Scientist: The target is an HxlR family transcriptional regulator from Bacteroidota, possibly a single domain of it.

Target sequence: MNKGEDFIEIQAVLDAFEIIGGKWKFPILYSLCKGKKRFKELEADLQGVSSRALSNALKDLEINGLVSRAAFPTVPVKVEYSLTEYGYELEPVIESIRTWGKQHRKRIFRQP

Starting nanobody, numbered sequentially like the target: QVQLQESGGGLVQAGGSLRLSCAASGRTFSLLAMGWFRQAPGKEREFVTAILVSNGLTNYADSVKGRFTISRDNAKNTAYLQMNSLKPEDTAVYYCAGVDKNLGDGDYEFVYWGQGTQVTVSS

Predicted structure:
């Protein structure tokens, strides 16, 4: 009985990583926590991301309801990305990853 | 690729009205927005209005606000420009234009263009 319940809990973790796993999804979510961004602004924030990788990650995040894409009928037509209400629920997780990552980086790059 | 064809241009007296149509054909499912631009002789082409395909949100140049109305018939893939209270300065070739949702990375340019329809407003 308890092993069946542990199995369900592991599946929940696997489901989360299926949605938010990969190199760029958390960096995108982190950047969008600071406000809505256009594609070029996200590219600038995430130095080293290819346009294709960014586009694919944004599509995945949009499909999973974490990011929304809004268009405005200006010249040119402007498209902005933002976190959904559901996407903002990940903010504590994003902050935990950032905090742990900063501490891990200090450990690796320790100086005399 | 999308083809755009305008119709409805002509000669009208100042204060009058005209309705322009722009029929879209081809891969119309890729359209993000449709709009109208105009070019008077000796002037640069200027924005008039645009409408988003998905939700009908519109934008108008200040010079036409309150006089012009853009609308769209989604079933016919056709945009309309109702032009009321026309002035001689509205005289121009009017171009229908379209934005492809797959041809841009943040700023999406108008890339589909009709051949234009002449509107002449006499005083």
């Amino acid at each position: 009985m308890n092993k069946g319940e542990d199995f369900i809990e592991i599946q929940a973790v696997l489901d989360a990583f299926e949605i938010i796993g990969g190199k760029w999804k958390f960096p995108i979510l982190y950047s969008l926590c600071k406000g809505k961004k256009r594609f070029k602004e996200l590219e600038a924030d995430l130095q080293g991301v290819s346009s294709r990788a960014l586009s694919n990650a944004l599509k995945d995040l949009e499909i999973n309801g974490l990011v929304s894409r809004a268009a405005f009928p200006t010249v040119p037509v402007k498209v902005e990305y933002s976190l959904t209400e559901y996407g903002y629920e990940l903010e504590p997780v994003i902050e935990s990853i950032r905090t742990w990552g900063k501490q891990h980086r200090k450990r690796i790059f320790r100086q005399p | 690729q999308v083809q755009l064809q305008e119709s409805g241009g002509g000669l009208v007296q100042a204060g009058g009205s005209l309705r322009l149509s722009c029929a879209a054909s081809g891969r119309t499912f890729s359209l993000l927005a449709m709009g109208w631009f105009r070019q008077a002789p000796g002037k640069e082409r200027e924005f008039v209005t645009a409408i988003l395909v998905s939700n009908g949100l519109t934008n108008y140049a200040d010079s036409v606000k309150g006089r012009f109305t853009i609308s769209r018939d989604n079933a016919k893939n056709t945009a309309y420009l109702q032009m009321n209270s026309l002035k001689p300065e509205d005289t121009a070739v009017y171009y229908c234009a379209g934005v492809d949702k797959n041809l841009g990375d943040g700023d999406y340019e108008f890339v589909y263009w009709g051949q234009g329809t002449q509107v002449t407003v006499s005083s």

Colleague: All structures and effects on binding here are computed predictions rather than measurements.

Scientist: Would the Leu52Ile variant, altered in CDR2, bind the target weaker than the starting nanobody, or stronger?

Colleague: Stronger, the predictions suggest. Leucine rests against the target's Ala71, Phe72 and Pro73; isoleucine keeps these and reaches Val77 too. Branching closer to the backbone may suit this nonpolar patch. Neighbours shift as well, with the binder's Asn55 gaining a hydrogen bond while Leu32 and Val99 leave target Val77. This variant becomes the parent sequence.

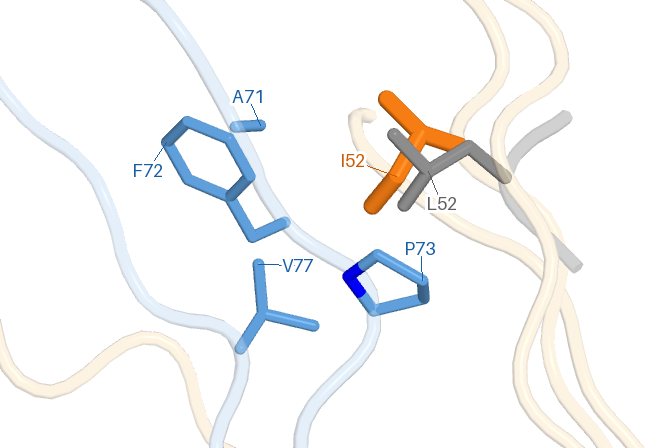
Leu52Ile beside target Ala71, Phe72, Pro73 and Val77, with the old side chain gray, the new one orange and target residues blue. Throughout, dashed lines are the polar contacts of just the one model drawn; the text counts only contacts that most of the models share.

Scientist: Could Asn55Leu, also in CDR2, give the binder a tighter hold?

Colleague: No, a looser hold is predicted. Asparagine hydrogen-bonds to the backbone of target Ala71, which leucine's side chain cannot do, and leucine finds no lasting contact instead. That may contribute, although other contacts rearrange too. Asn55 stays.

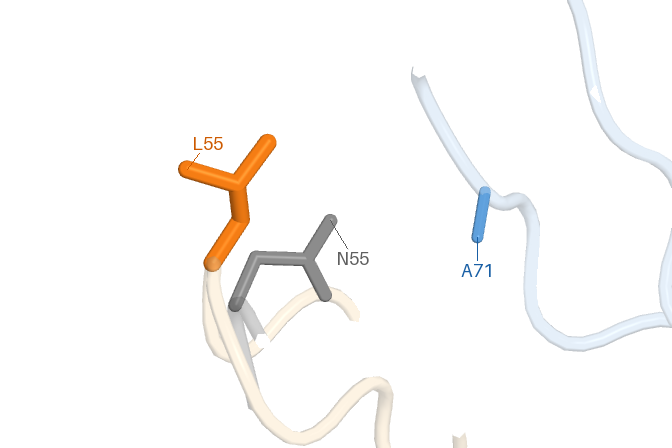
Asn55Leu with target Ala71.

Scientist: I need a binder at least as good as the parent sequence. Does Lys101His, in CDR3, clear that bar?

Colleague: Yes, it is predicted to match it. Lysine lies against target Arg69 and hydrogen-bonds to it through its own backbone, whereas histidine only grazes it. Gains elsewhere may compensate, including a salt bridge from the binder's Asp107 to target Arg38 in place of one to Lys40. Without an advantage, Lys101 stays.

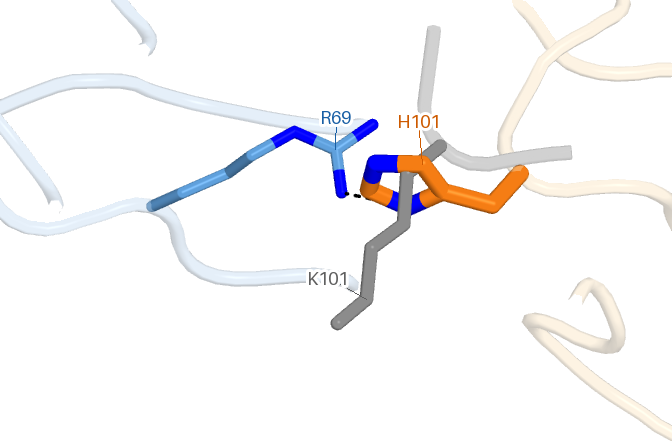
Lys101His with target Arg69.

Scientist: What is the expected binding outcome of Phe110Tyr, further along CDR3?

Colleague: Probably unchanged binding. Phenylalanine has no consistent contact in this parent sequence, while tyrosine settles against target Val75 and Val77. However, the binder's Ile52 loses Val77 and Asn55 loses its hydrogen bond, so gains and losses may cancel. Phe110 is retained.

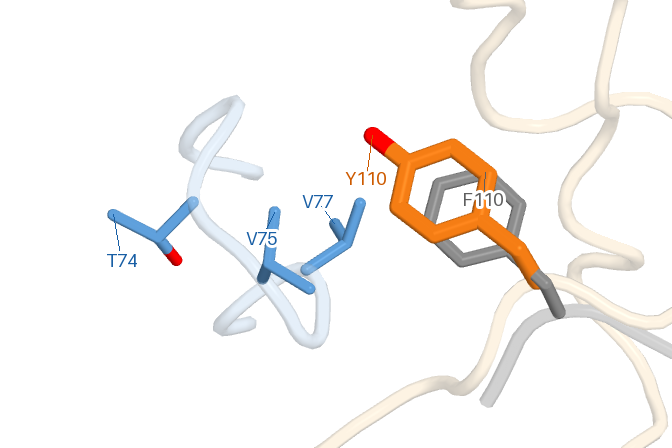
Phe110Tyr with target Thr74, Val75 and Val77.

Scientist: Does Gly106Met, in CDR3, damage binding?

Colleague: It does; predicted binding suffers. Glycine just brushes target Phe39, and methionine just brushes Lys40, while the binder's Asn55 loses its hydrogen bond. A long nonpolar side chain seems to gain little beside this charged part of the target. The substitution is dropped.

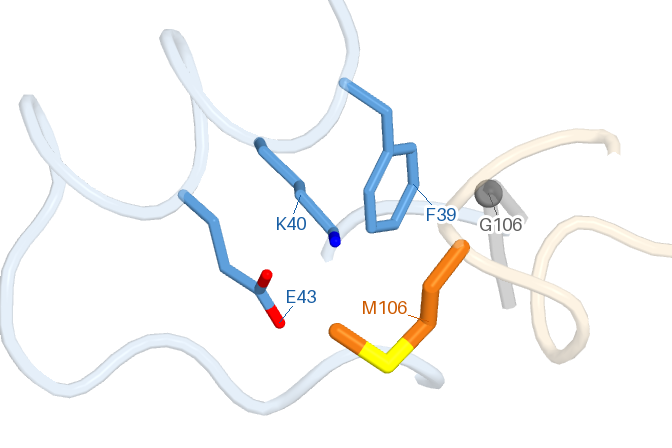
Gly106Met with target Phe39, Lys40 and Glu43.

Scientist: Would Leu57His, in CDR2, bind weaker than the parent sequence, or stronger?

Colleague: Weaker, according to the predictions. Leucine covers target Phe72 and Pro73, but histidine keeps only Pro73. A polar ring is plausibly a poorer partner for that hydrophobic surface, so Leu57 stays.

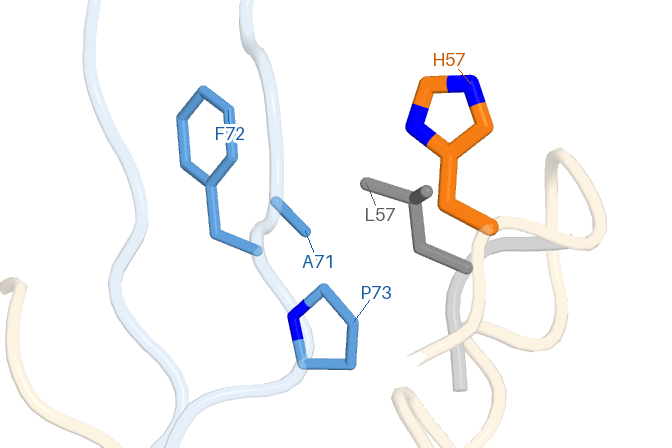
Leu57His with target Ala71, Phe72 and Pro73.

Scientist: Could Ile52Trp tighten the hold?

Colleague: No, the predicted hold is far looser. No reliable binding arrangement emerges, so there are no new contacts to read. Isoleucine fits among target Ala71, Phe72, Pro73 and Val77, and I infer that tryptophan is too bulky for that space. Ile52 remains.

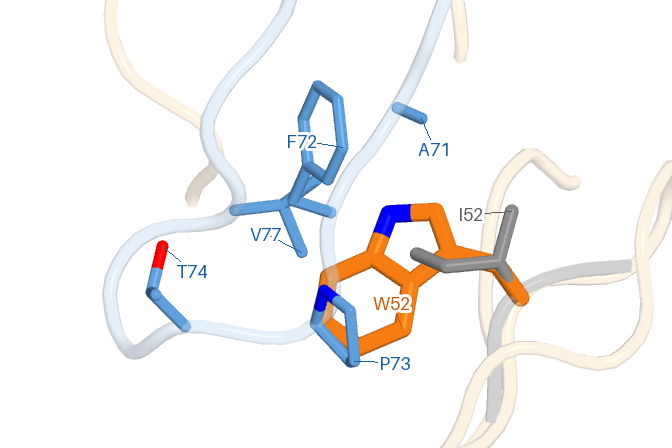
Ile52Trp laid onto the parent sequence's pose, with target Ala71, Phe72, Pro73, Thr74 and Val77.

Scientist: Is Thr58Ser, in CDR2, at least as good as the parent sequence?

Colleague: Yes, the two are expected to be about level. Both side chains make only glancing contact with target Pro73, so threonine's extra methyl group appears to matter little. The parent sequence is unchanged.

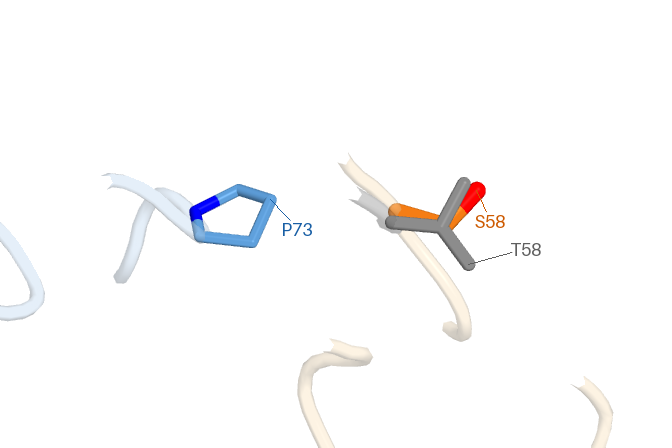
Thr58Ser with target Pro73.

Scientist: What outcome is expected from Gly106Asp?

Colleague: Probably improved binding. Where glycine hardly meets the target, aspartate forms a salt bridge with Arg38, lies against Arg38 and Lys40, and hydrogen-bonds to the backbone of Phe39 and Lys40. Its own backbone also bonds to Arg38.

Target Phe39 and Lys40 sit in a helix just after the loop bearing Arg38. Backbone NH groups at the start of a helix often welcome a short, negatively charged side chain, which may explain the gain despite the binder's Asp107 losing its salt bridge to Lys40. Asp106 joins Ile52 in the parent sequence.

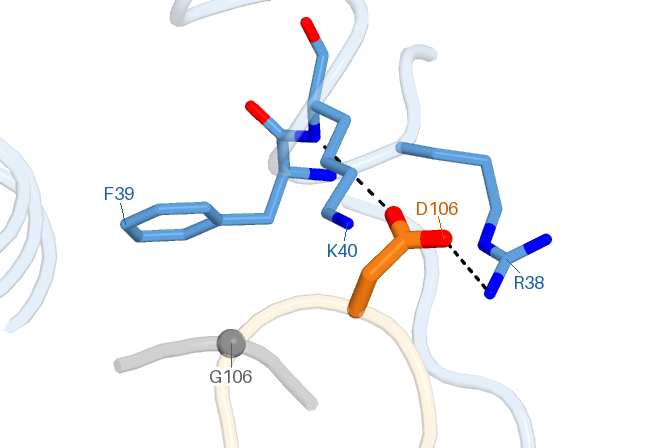
Gly106Asp with target Arg38, Phe39 and Lys40.

Scientist: Does Ile52Arg harm binding?

Colleague: It does; predicted binding suffers badly, and the complex cannot be modelled with confidence. Arginine would presumably force a long, charged side chain into the nonpolar space that isoleucine fills between target Ala71, Phe72, Pro73 and Val77. It is discarded.

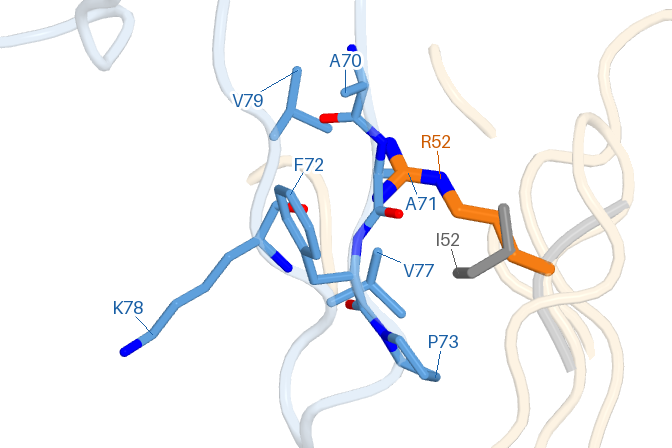
Ile52Arg laid onto the parent sequence's pose, with target Ala70, Ala71, Phe72, Pro73, Val77, Lys78 and Val79.

Scientist: Would Ile52Leu bind weaker than the present parent sequence, or stronger?

Colleague: Weaker, most likely, in the predictions. Leucine keeps target Ala71, Phe72 and Pro73 but misses Val77. The binder's Leu32, Leu57 and Phe110 also lose contact with target Ala71, Phe72 and Val77, respectively. This agrees with the first round and suggests that shape matters, since the two side chains are isomers. Ile52 stays.

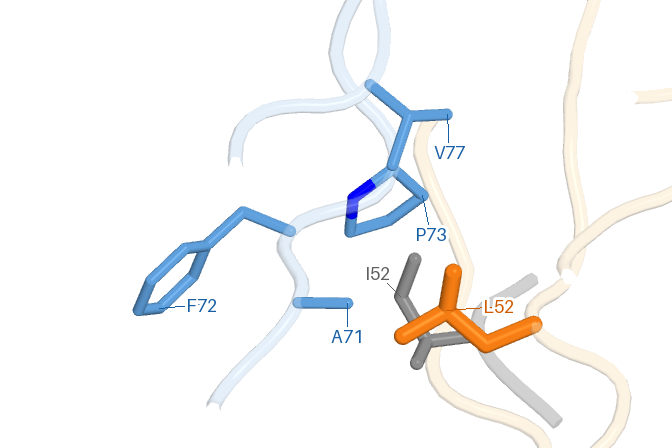
Ile52Leu with target Ala71, Phe72, Pro73 and Val77.

Scientist: Could Asp106Glu give a tighter hold?

Colleague: No, a much looser one is predicted. Glutamate merely rests against target Lys40, without aspartate's salt bridge to Arg38 or its hydrogen bonds. The charge is the same, so the extra methylene probably carries the carboxylate out of position. Asp106 is kept.

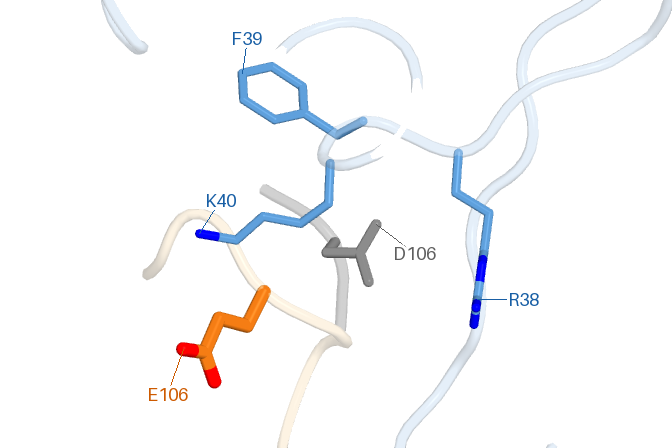
Asp106Glu with target Arg38, Phe39 and Lys40.

Scientist: Does Asp106Gln meet the bar set by the parent sequence?

Colleague: No, it is predicted to fall far short. Glutamine only skims target Phe39, aspartate's polar contacts vanish, and the binder's Asp105 comes away from Phe39. Being both longer and neutral, glutamine appears unable to stand in for aspartate, which stays.

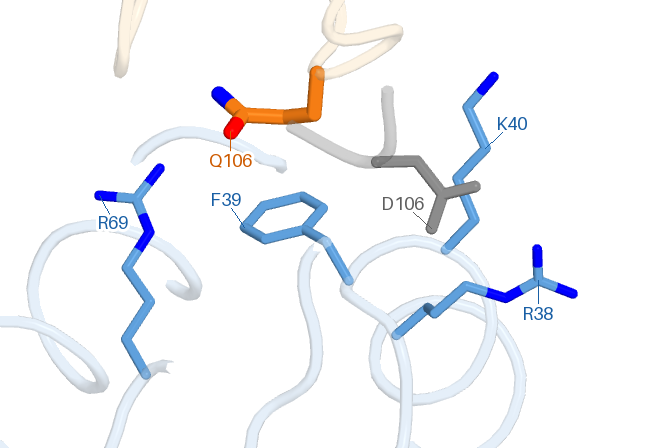
Asp106Gln with target Arg38, Phe39, Lys40 and Arg69.

Scientist: What is the expected outcome of Phe110Leu?

Colleague: Probably greatly diminished binding, with no trustworthy placement on the target. In this parent sequence, phenylalanine lies against target Val75 and Val77. Leucine may be too small to cover them or to support CDR3's shape, but there are no contacts to settle the question. Phe110 remains.

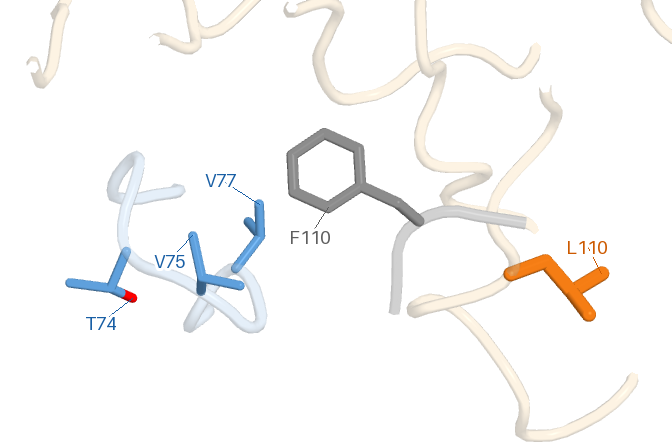
Phe110Leu laid onto the parent sequence's pose, with target Thr74, Val75 and Val77.

Scientist: Does Phe110Tyr damage binding now that Asp106 is present?

Colleague: It doesn't; predicted binding is stable. Tyrosine meets target Val75 and Val77 just as phenylalanine does, although the binder's Ile52 slips off Val77. Taken with the leucine result, this suggests that the aromatic ring matters and the hydroxyl adds little. The parent sequence keeps Phe110.

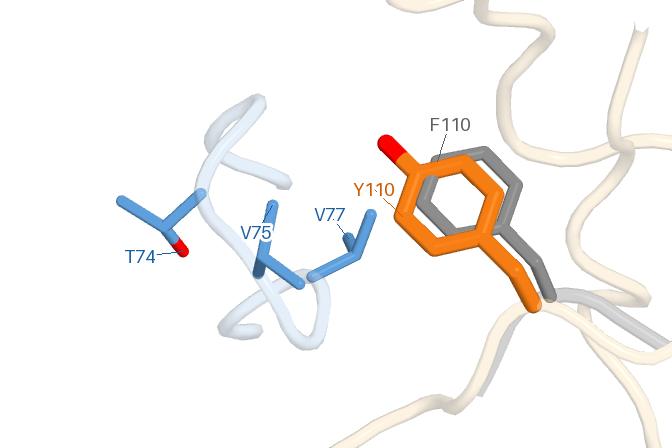
Phe110Tyr in the Asp106 background, with target Thr74, Val75 and Val77.

Scientist: Would Tyr108Leu, in CDR3, bind weaker than the parent sequence, or stronger?

Colleague: Stronger, most likely, going by the predictions. Leucine gives up tyrosine's hydrogen bond to target Arg69, but keeps the backbone-to-backbone bond with Val77 and the packing against Val79. Nearby, the backbone of the binder's Gly104 now bonds to Arg69, while Asp105 bonds to target Ser55 and, through its backbone, Tyr81.

The smaller side chain may let CDR3 settle more favorably. That apparently outweighs the binder's Leu32 and Ile52 leaving Val77, and Asp106 losing its bond to the Lys40 backbone. Leu108 is carried forward.

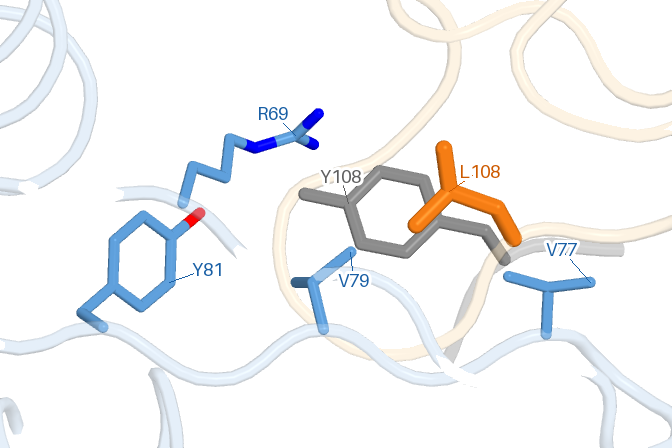
Tyr108Leu with target Arg69, Val77, Val79 and Tyr81.

Scientist: Which design comes out best overall?

Colleague: Leu52Ile+Gly106Asp+Tyr108Leu. It is predicted to bind far better than the starting nanobody, with moderate confidence in the modelled interface.

Final sequence: QVQLQESGGGLVQAGGSLRLSCAASGRTFSLLAMGWFRQAPGKEREFVTAIIVSNGLTNYADSVKGRFTISRDNAKNTAYLQMNSLKPEDTAVYYCAGVDKNLGDDDLEFVYWGQGTQVTVSS

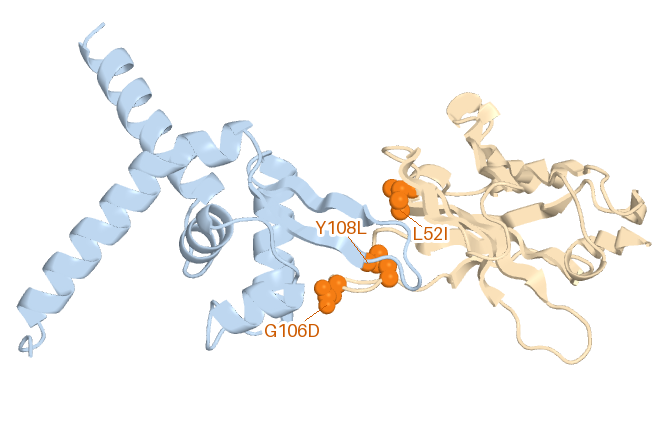
The whole final complex, with the target pale blue, the binder pale orange and side chains that differ from the start shown as orange spheres.

Scientist: So what does this target want from a binder?

Colleague: The predictions favor nonpolar cover for the target's stretch from Ala71 to Val79. In the binder, that means isoleucine at 52 against Ala71, Phe72 and Pro73, leucine at 57 against Phe72 and Pro73, and an aromatic ring at 110 near Val77. Leucine is preferred to tyrosine at 108, where it meets Val79 and its backbone pairs with Val77. Binder Phe37 and Phe47 against target Val75, and binder Asn59 bonding to the Pro73 backbone, also contribute contacts, though no round varies them.

Around target Arg38, Phe39 and Lys40, the predictions favor a short, acidic side chain at binder position 106. Aspartate there shares Arg38 with the binder's Asp107, while neighbouring CDR3 residues hydrogen-bond to target Ser55, Arg69 and Tyr81.

Serine at binder position 58, histidine at 101 and tyrosine at 110 appear tolerated, without benefit. The predictions argue against leucine at 55, histidine at 57 and methionine at 106, and most strongly against tryptophan or arginine at 52, glutamate or glutamine at 106, and leucine at 110.